# An antibody Fv against an IS200-like transposase domain

The starting design was an antibody Fv set against the helices and loops of a transposase IS200-like domain-containing protein from Actinomycetota. All structures and binding changes described here were computed, not measured.

Target: MARRPRDTTAGLFHVYTHCVWVTRELYRKDEDRLDFLRGLARVTNRSGWTCLAYCLMTSHYHLIVDVQDGALPTAMHSLNLPYVRNFNRRYGLRGHLQFAPYGARRIVDDGDLTYRFKYVAKNPVEAGVCERPEDWPWSSYAGTVGLAPLATFVDPARILRCFDWPDKDPAAALRRYVEDP

Starting design: VH: QVQLVQSGGEVKKPGASVKVSCKASGYTSTKDYISWVRQAPGQGLEWMGWIDGNKYFKNYEQKFQGRVTMTTDTSTGTAYMELRSLTSDDTAVYYCAREDYNPDTLFPSGGLAVWGQGTTVTVSS VL: DIQLTQSPDSLAVSLGERATINCKSSQSFKSSPINRLVRAWYQQKPGQPPKLLIYWLDKRESGVPDRFSGSGSGTDFTLTISSLQAEDVAVYYCQQVLHRSLTFGGGTKVDIK

Folding the sequences together gives this model.
Amino acid sequence: MARRPRDTTAGLFHVYTHCVWVTRELYRKDEDRLDFLRGLARVTNRSGWTCLAYCLMTSHYHLIVDVQDGALPTAMHSLNLPYVRNFNRRYGLRGHLQFAPYGARRIVDDGDLTYRFKYVAKNPVEAGVCERPEDWPWSSYAGTVGLAPLATFVDPARILRCFDWPDKDPAAALRRYVEDP
Amino acid sequence: QVQLVQSGGEVKKPGASVKVSCKASGYTSTKDYISWVRQAPGQGLEWMGWIDGNKYFKNYEQKFQGRVTMTTDTSTGTAYMELRSLTSDDTAVYYCAREDYNPDTLFPSGGLAVWGQGTTVTVSS
Amino acid sequence: DIQLTQSPDSLAVSLGERATINCKSSQSFKSSPINRLVRAWYQQKPGQPPKLLIYWLDKRESGVPDRFSGSGSGTDFTLTISSLQAEDVAVYYCQQVLHRSLTFGGGTKVDIK
Repeated sequence: MARRPRDTTAGLFHVYTHCVWVTRELYRKDEDRLDFLRGLARVTNRSGWTCLAYCLMTSHYHLIVDVQDGALPTAMHSLNLPYVRNFNRRYGLRGHLQFAPYGARRIVDDGDLTYRFKYVAKNPVEAGVCERPEDWPWSSYAGTVGLAPLATFVDPARILRCFDWPDKDPAAALRRYVEDP
Repeated sequence: QVQLVQSGGEVKKPGASVKVSCKASGYTSTKDYISWVRQAPGQGLEWMGWIDGNKYFKNYEQKFQGRVTMTTDTSTGTAYMELRSLTSDDTAVYYCAREDYNPDTLFPSGGLAVWGQGTTVTVSS
Repeated sequence: DIQLTQSPDSLAVSLGERATINCKSSQSFKSSPINRLVRAWYQQKPGQPPKLLIYWLDKRESGVPDRFSGSGSGTDFTLTISSLQAEDVAVYYCQQVLHRSLTFGGGTKVDIK
């Protein structure tokens, strides 16, 4: 019997999860996505982790986070459980919205970080819900590259540092990187 | 209660440079952006650019690209704006300003709630 | 890039009467909630730095009297002073944030008629 050990050490992670049931939607209204973002902000502020990026799709979400003490499972529980309870109460659901067990992959270096950020930013385009990554309002991408306001709890500095070249605008360089095939 | 205190007024000759300081007294945050805004006599407000406390984010207005440098010194909580190759058109009051940071809101206010007292720079031959 | 046209340039209003200042942006975000987040109004009196009055389109900053209100949609937004007081004589500026830049309107001088 093989069981993958949890990674509890501090570091950067790409985190994702899906709605388990085929109710089609983890988020039904814009207010549901706002509720989720409020929960993410609370967990970020209380758990001492840093949120570098998010993307809220229809049936799943992606996060990039820096976890100081390796307490990712507790933080994810604190994020997902209140959202599910409120969602089910709001819509009178007995069958319950549920998340699948979240996936988490350690980000091992700057190349991996920039690749994962690009993957997260382009997810709405790959899913066909928008033509350009900056057009998805439920992604931190547009704010990170300076095309929209950035949520207060998001700190993309570690990602932008990867593009901190002399005489270059890191946000513009990141945008070009994301736009390249 | 946060206050922004700027360096004193200066008189400069055309072609010179000026460096204005802006020190936060009280609380500061690594996410705080400092904007620099100038106002020529009898004229409106002109945004020059902003820089964050860690100097990763800078954005200068197109008009000032190549002539302005904004920096920060996190050890003293002081921001600096240097404007080079001065002309008489650069005679103005120069302000530093920032938003109030509130971690309980999802998005920043987008408004400059805290202003320095202003630094008068006069460029005359 | 972004142009922010403020009108009128000056306005004379009798005490207790309504003053309305308009601001028009050359661009807006497609998402209505984002446009709301990027708009602000300032008051400036002689010899003083500007003072934030309104942020997020229509939210009053702390200590701002309720006679000041903001509104707008699309590319257009307004500041209204419902009953002008003597202390409201000032220059007013609109602001919009776009592409990590701030743009100010040209200003409106409000005087007592």

Numbering runs sequentially along each chain. Binder residues are marked heavy or light, and unmarked residues belong to the target.

CDR-H3 lay along a target loop. Heavy Leu106 packed against Leu37, Arg38 and Phe153, its backbone hydrogen-bonded to Thr152, while heavy Phe107 rested on Leu150 and Ala151. Heavy Lys31 and heavy Thr105 also bonded to Thr152, and CDR-H2 reached the helix bearing Leu160 and Arg161. The light chain covered the loop from Gly146 to Pro149. Each mutant was made from the current lead, initially this design, and compared with it.

## The heavy-chain loops

The first mutant, heavy F57I, was predicted to bind more strongly than the starting design. Isoleucine kept the phenylalanine's packing against Leu160, and neighbouring heavy Tyr56 gained contacts with Leu160 and Asp164. The smaller hydrophobic side chain may have let the tyrosine settle against the helix. This mutant became the current lead.

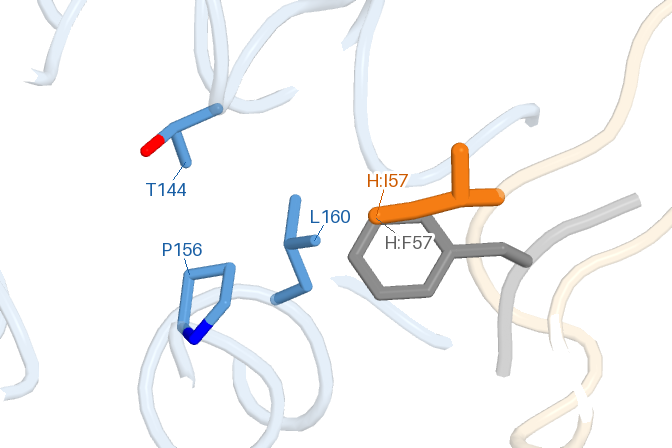
Heavy F57I near Thr144, Pro156 and Leu160, with the old side chain gray, the new one orange and target residues blue. Throughout, dashed lines are the polar contacts of just the one model drawn; the description keeps to bonds found in a majority of the models.

Heavy K31N sent predicted binding down. In the current lead, this CDR-H1 lysine only brushed the stretch from Thr152 to Asp155, and asparagine made no lasting contact. Lysine's reach, or its positive charge near Asp155, may have been useful.

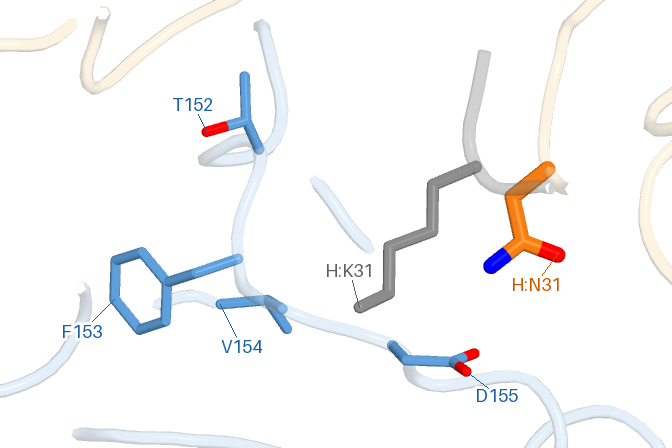
Heavy K31N with target residues Thr152, Phe153, Val154 and Asp155.

With heavy Y56Q in place, the binder underperformed the current lead in the model. The tyrosine had packed against Leu160, Arg161, Asp164 and Pro170, and glutamine held none of them steadily. New contacts from heavy Lys55, light Val38 and light His99 evidently did not make up for losing the broad aromatic face.

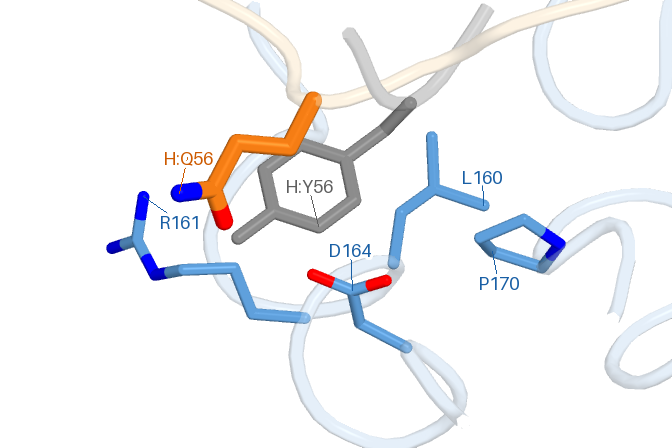
Heavy Y56Q with Leu160, Arg161, Asp164 and Pro170 of the target.

Heavy N54T together with heavy P108K counted as a loss for predicted binding. Threonine grazed Asp155 and Ala157, just as asparagine had. In CDR-H3, the proline had packed on Thr152, whereas lysine only skimmed Pro149, Leu150 and Thr152. Losing proline's packing and rigidity was a plausible cause, though neither substitution was tested alone.

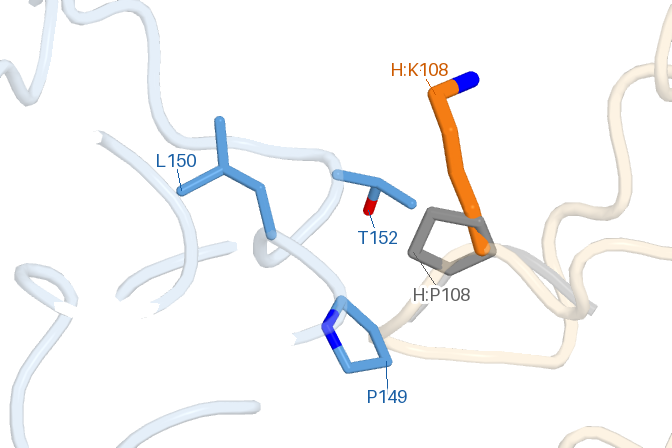
Heavy P108K beside Pro149, Leu150 and Thr152.

## CDR-H1 and CDR-L1

With heavy Y33W and light P33Q, the binder appeared in the model to bind about as tightly as the current lead. Tryptophan lost the tyrosine's faint contact with Leu150. Glutamine traded proline's packing on Trp138 for a hydrogen bond to Asp30, and other CDR-L1 residues gained contacts with Leu147 and Pro137. Gains and losses may have cancelled, and neither substitution was kept.

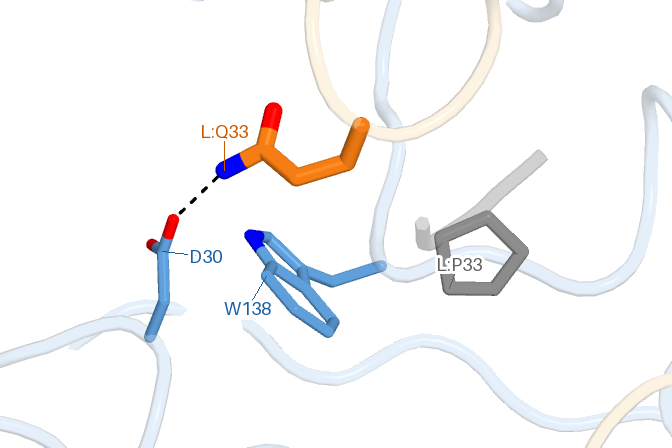
Light P33Q with Asp30 and Trp138, the old binder laid onto the new pose.

## CDR-H3 and the loops around it

The mutant combining heavy I57S and heavy L106G was predicted to bind far less strongly than the current lead. It had no reliable docked position, so its contacts could not be read. Glycine removed the side chain that had lain against Leu37, Arg38 and Phe153, and serine replaced the hydrophobic partner of Leu160. Either loss could have contributed.

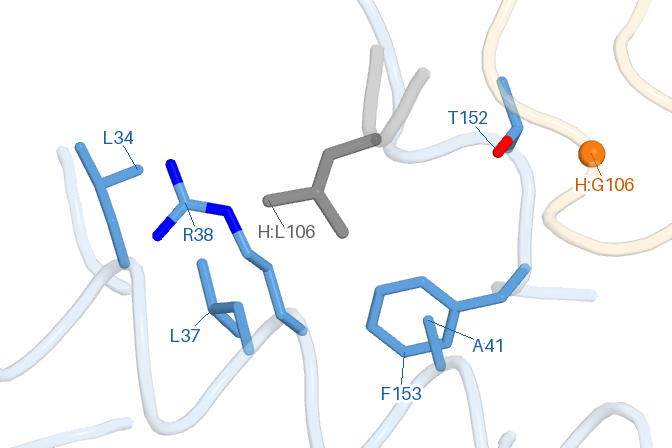
Heavy L106G near Leu37, Arg38, Thr152 and Phe153, the mutant laid onto the earlier design's pose.

Heavy K31L with heavy F107N brought predicted binding sharply down. The model could not place this mutant with confidence. The phenylalanine had covered Pro149, Leu150 and Ala151, a nonpolar patch that a small polar amide would be expected to suit poorly. However, the lysine near Asp155 was removed too, and its replacement by asparagine had already been unfavourable.

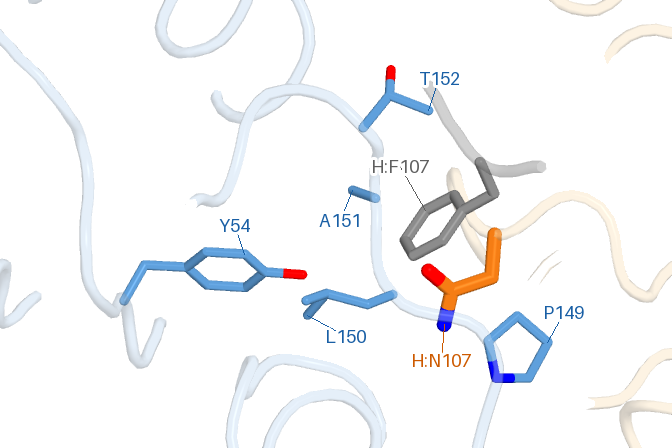
Heavy F107N with Tyr54 and the target loop from Pro149 to Thr152.

Carrying heavy Y56R, the binder fell short of the current lead in predicted binding. Arginine formed a salt bridge with Asp164, and heavy Pro108 gained contact with Pro149, but the tyrosine's packing on Leu160, Arg161 and Pro170 was gone. Together with the glutamine mutant, this suggested that the ring's broad coverage was worth more than a single charge pair.

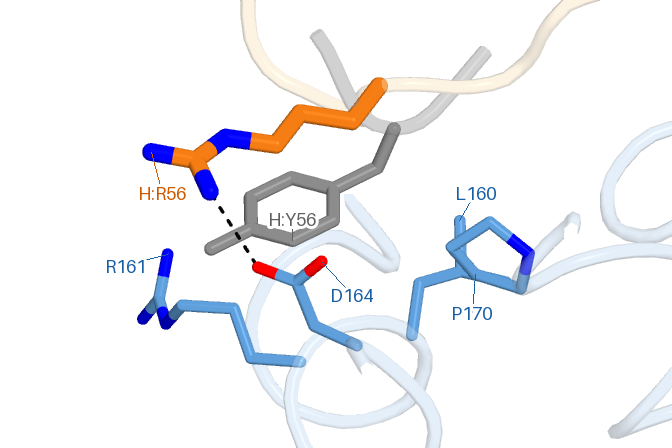
Heavy Y56R with Leu160, Arg161, Asp164 and Pro170.

Heavy F107V paired with light P33I was a large loss for modelled binding. No dependable pose emerged. Valine was hydrophobic but probably too short to cover Pro149 through Ala151 as the ring had. The proline against Trp138 changed as well, so the effect could not be assigned to one site.

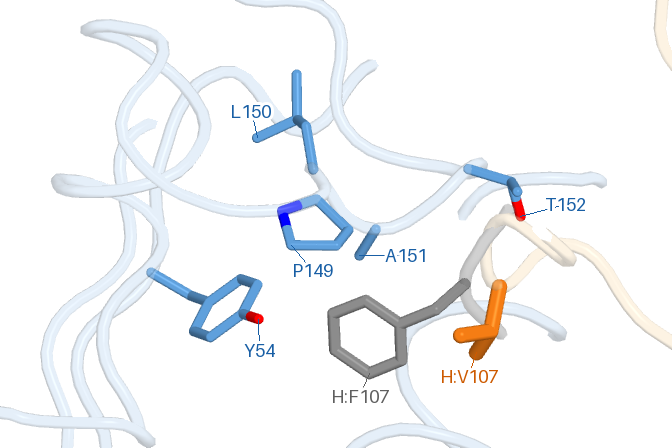
Heavy F107V near Pro149, Leu150 and Ala151, the mutant laid onto the earlier design's pose.

With heavy L106N and light P33D, the binder was expected to bind far less tightly. Its placement was again uncertain. Asparagine is close to leucine in size but polar, a likely mismatch for Leu37 and Phe153. The aspartate, replacing the proline on Trp138, may also have brought negative charge too near Asp30.

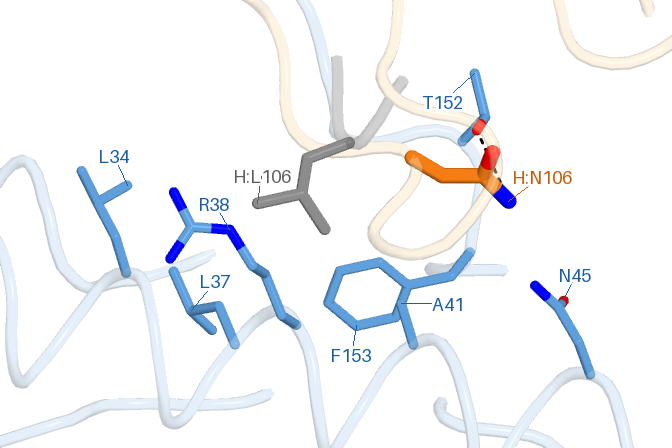
Heavy L106N among Leu34, Leu37, Arg38, Thr152 and Phe153.

The mutant bearing heavy K31I and heavy L106S was computed to bind much less strongly than the current lead. It too lacked a trustworthy pose. Isoleucine removed the charge near Asp155, and serine offered little to pack against Leu37 and Phe153. All three mutants lacking heavy Leu106 had lost heavily, which pointed to that side chain as an anchor, although each carried a second substitution.

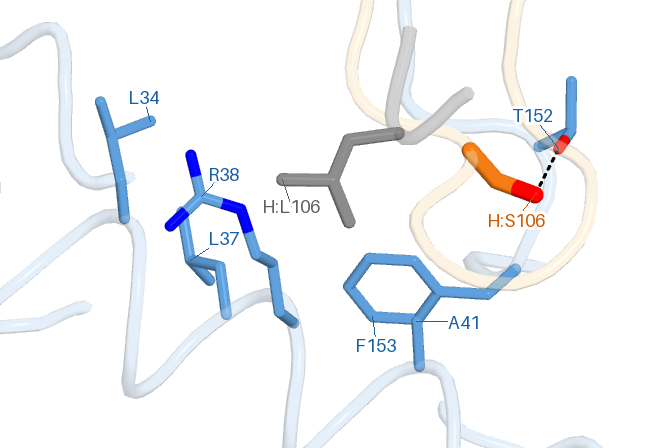
Heavy L106S with Leu37, Arg38, Ala41, Thr152 and Phe153.

## CDR-L3 and the central target loop

Light R100V sent predicted binding sharply up. The arginine had packed on Gly146 and hydrogen-bonded to the backbone of Gly143, whereas valine packed against Ala148. Elsewhere, heavy Lys55 gained a hydrogen bond to the Thr152 backbone, light Pro33 met Leu34, and light Ile34 met Pro137. A compact nonpolar residue seemed to suit this uncharged loop and to let both chains seat better. The mutant became the current lead.

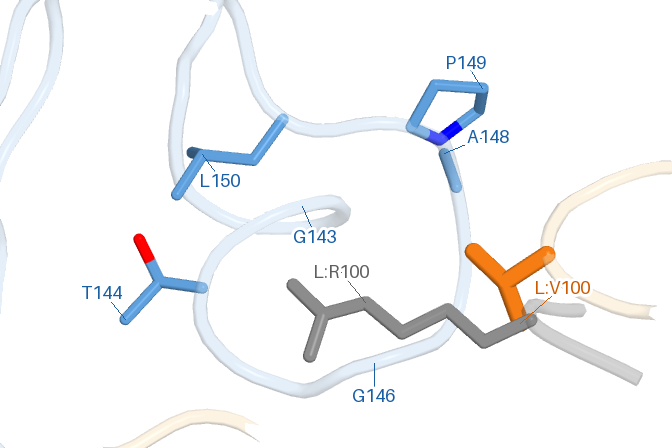
Light R100V beside Gly143, Gly146, Ala148 and Pro149.

With heavy T105A and light H99R in place, the binder outperformed the current lead in the model. Heavy Thr105 had by then only grazed Thr152, and alanine restored a backbone hydrogen bond to it, perhaps because a smaller side chain allowed a closer approach. The arginine, like the histidine, merely brushed Leu147 and Pro149. Their separate contributions were unknown, and both were carried forward.

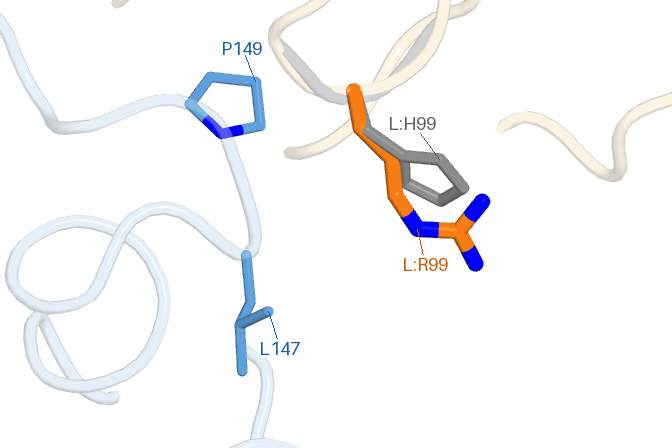
Light H99R with Leu147 and Pro149.

Light R99Y was about neutral for predicted binding. Tyrosine touched Leu147 and Pro149 as lightly as arginine had, consistent with a peripheral position that accepted different chemistries. The arginine stayed.

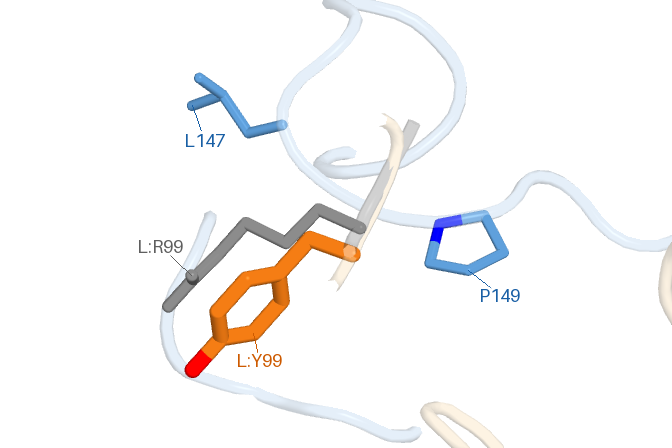
Light R99Y next to Leu147 and Pro149.

## The CDR-L1 edge

With light P33L, the binder appeared to bind less tightly in the model. The proline had been packing against Asp30 and Leu34, but leucine lay on Trp138 and the pose shifted. Heavy Lys55 lost its hydrogen bonds to the Thr152 and Val154 backbone, along with its packing on Pro156. Proline's compact ring may have helped maintain the orientation on which those heavy-chain contacts depended.

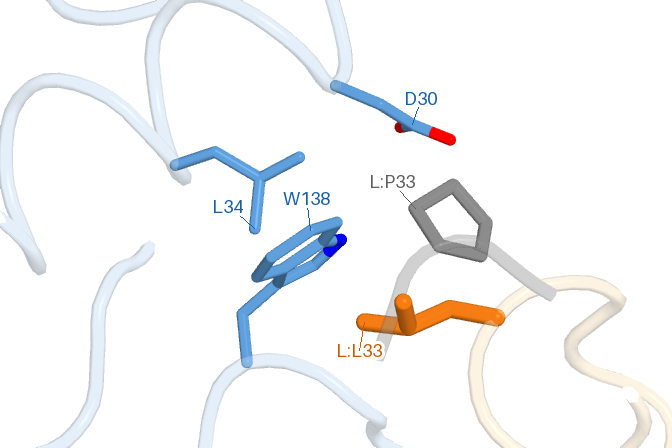
Light P33L with Asp30, Leu34 and Trp138.

## What the target wants from a binder

The best design carried heavy F57I, heavy T105A, light H99R and light R100V. It was predicted to bind far better than the starting design, with a confidently modelled interface.

Final design: VH: QVQLVQSGGEVKKPGASVKVSCKASGYTSTKDYISWVRQAPGQGLEWMGWIDGNKYIKNYEQKFQGRVTMTTDTSTGTAYMELRSLTSDDTAVYYCAREDYNPDALFPSGGLAVWGQGTTVTVSS VL: DIQLTQSPDSLAVSLGERATINCKSSQSFKSSPINRLVRAWYQQKPGQPPKLLIYWLDKRESGVPDRFSGSGSGTDFTLTISSLQAEDVAVYYCQQVLRVSLTFGGGTKVDIK

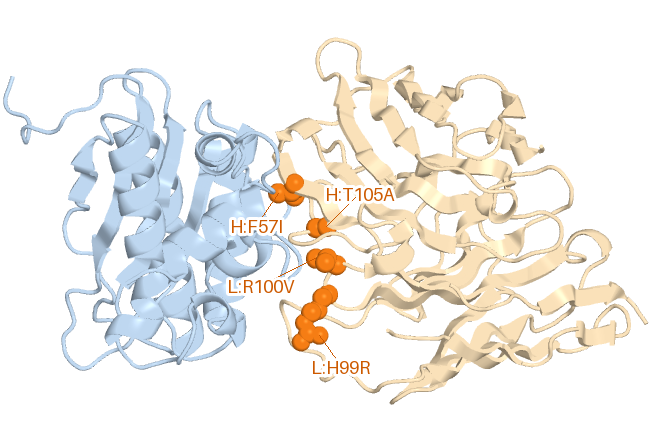
The whole final complex, with the target pale blue, the binder pale orange and the side chains that differ from the start as orange spheres.

The predictions favoured a hydrophobic CDR-H3 centre, with heavy Leu106 against Leu37, Arg38 and Phe153, and heavy Phe107 over Pro149 through Ala151. Backbone hydrogen bonds from heavy Ala105 and heavy Leu106 fastened this loop to Thr152, with heavy Pro108 packed alongside.

Around that centre, they favoured aromatic heavy Tyr56 on the Leu160 helix, with isoleucine rather than phenylalanine next to it. Long, positively charged heavy Lys31 and heavy Lys55 lay along the stretch beginning at Thr152. On the light chain, the preference was for a small nonpolar residue at position 100 and for proline over leucine at 33, while position 99 accepted arginine or tyrosine.

The predictions argued against smaller or polar residues at heavy 106 and 107, although that evidence came only from double mutants. They also disfavoured shortening heavy Lys31 to asparagine and giving up the ring of heavy Tyr56, even for a salt bridge.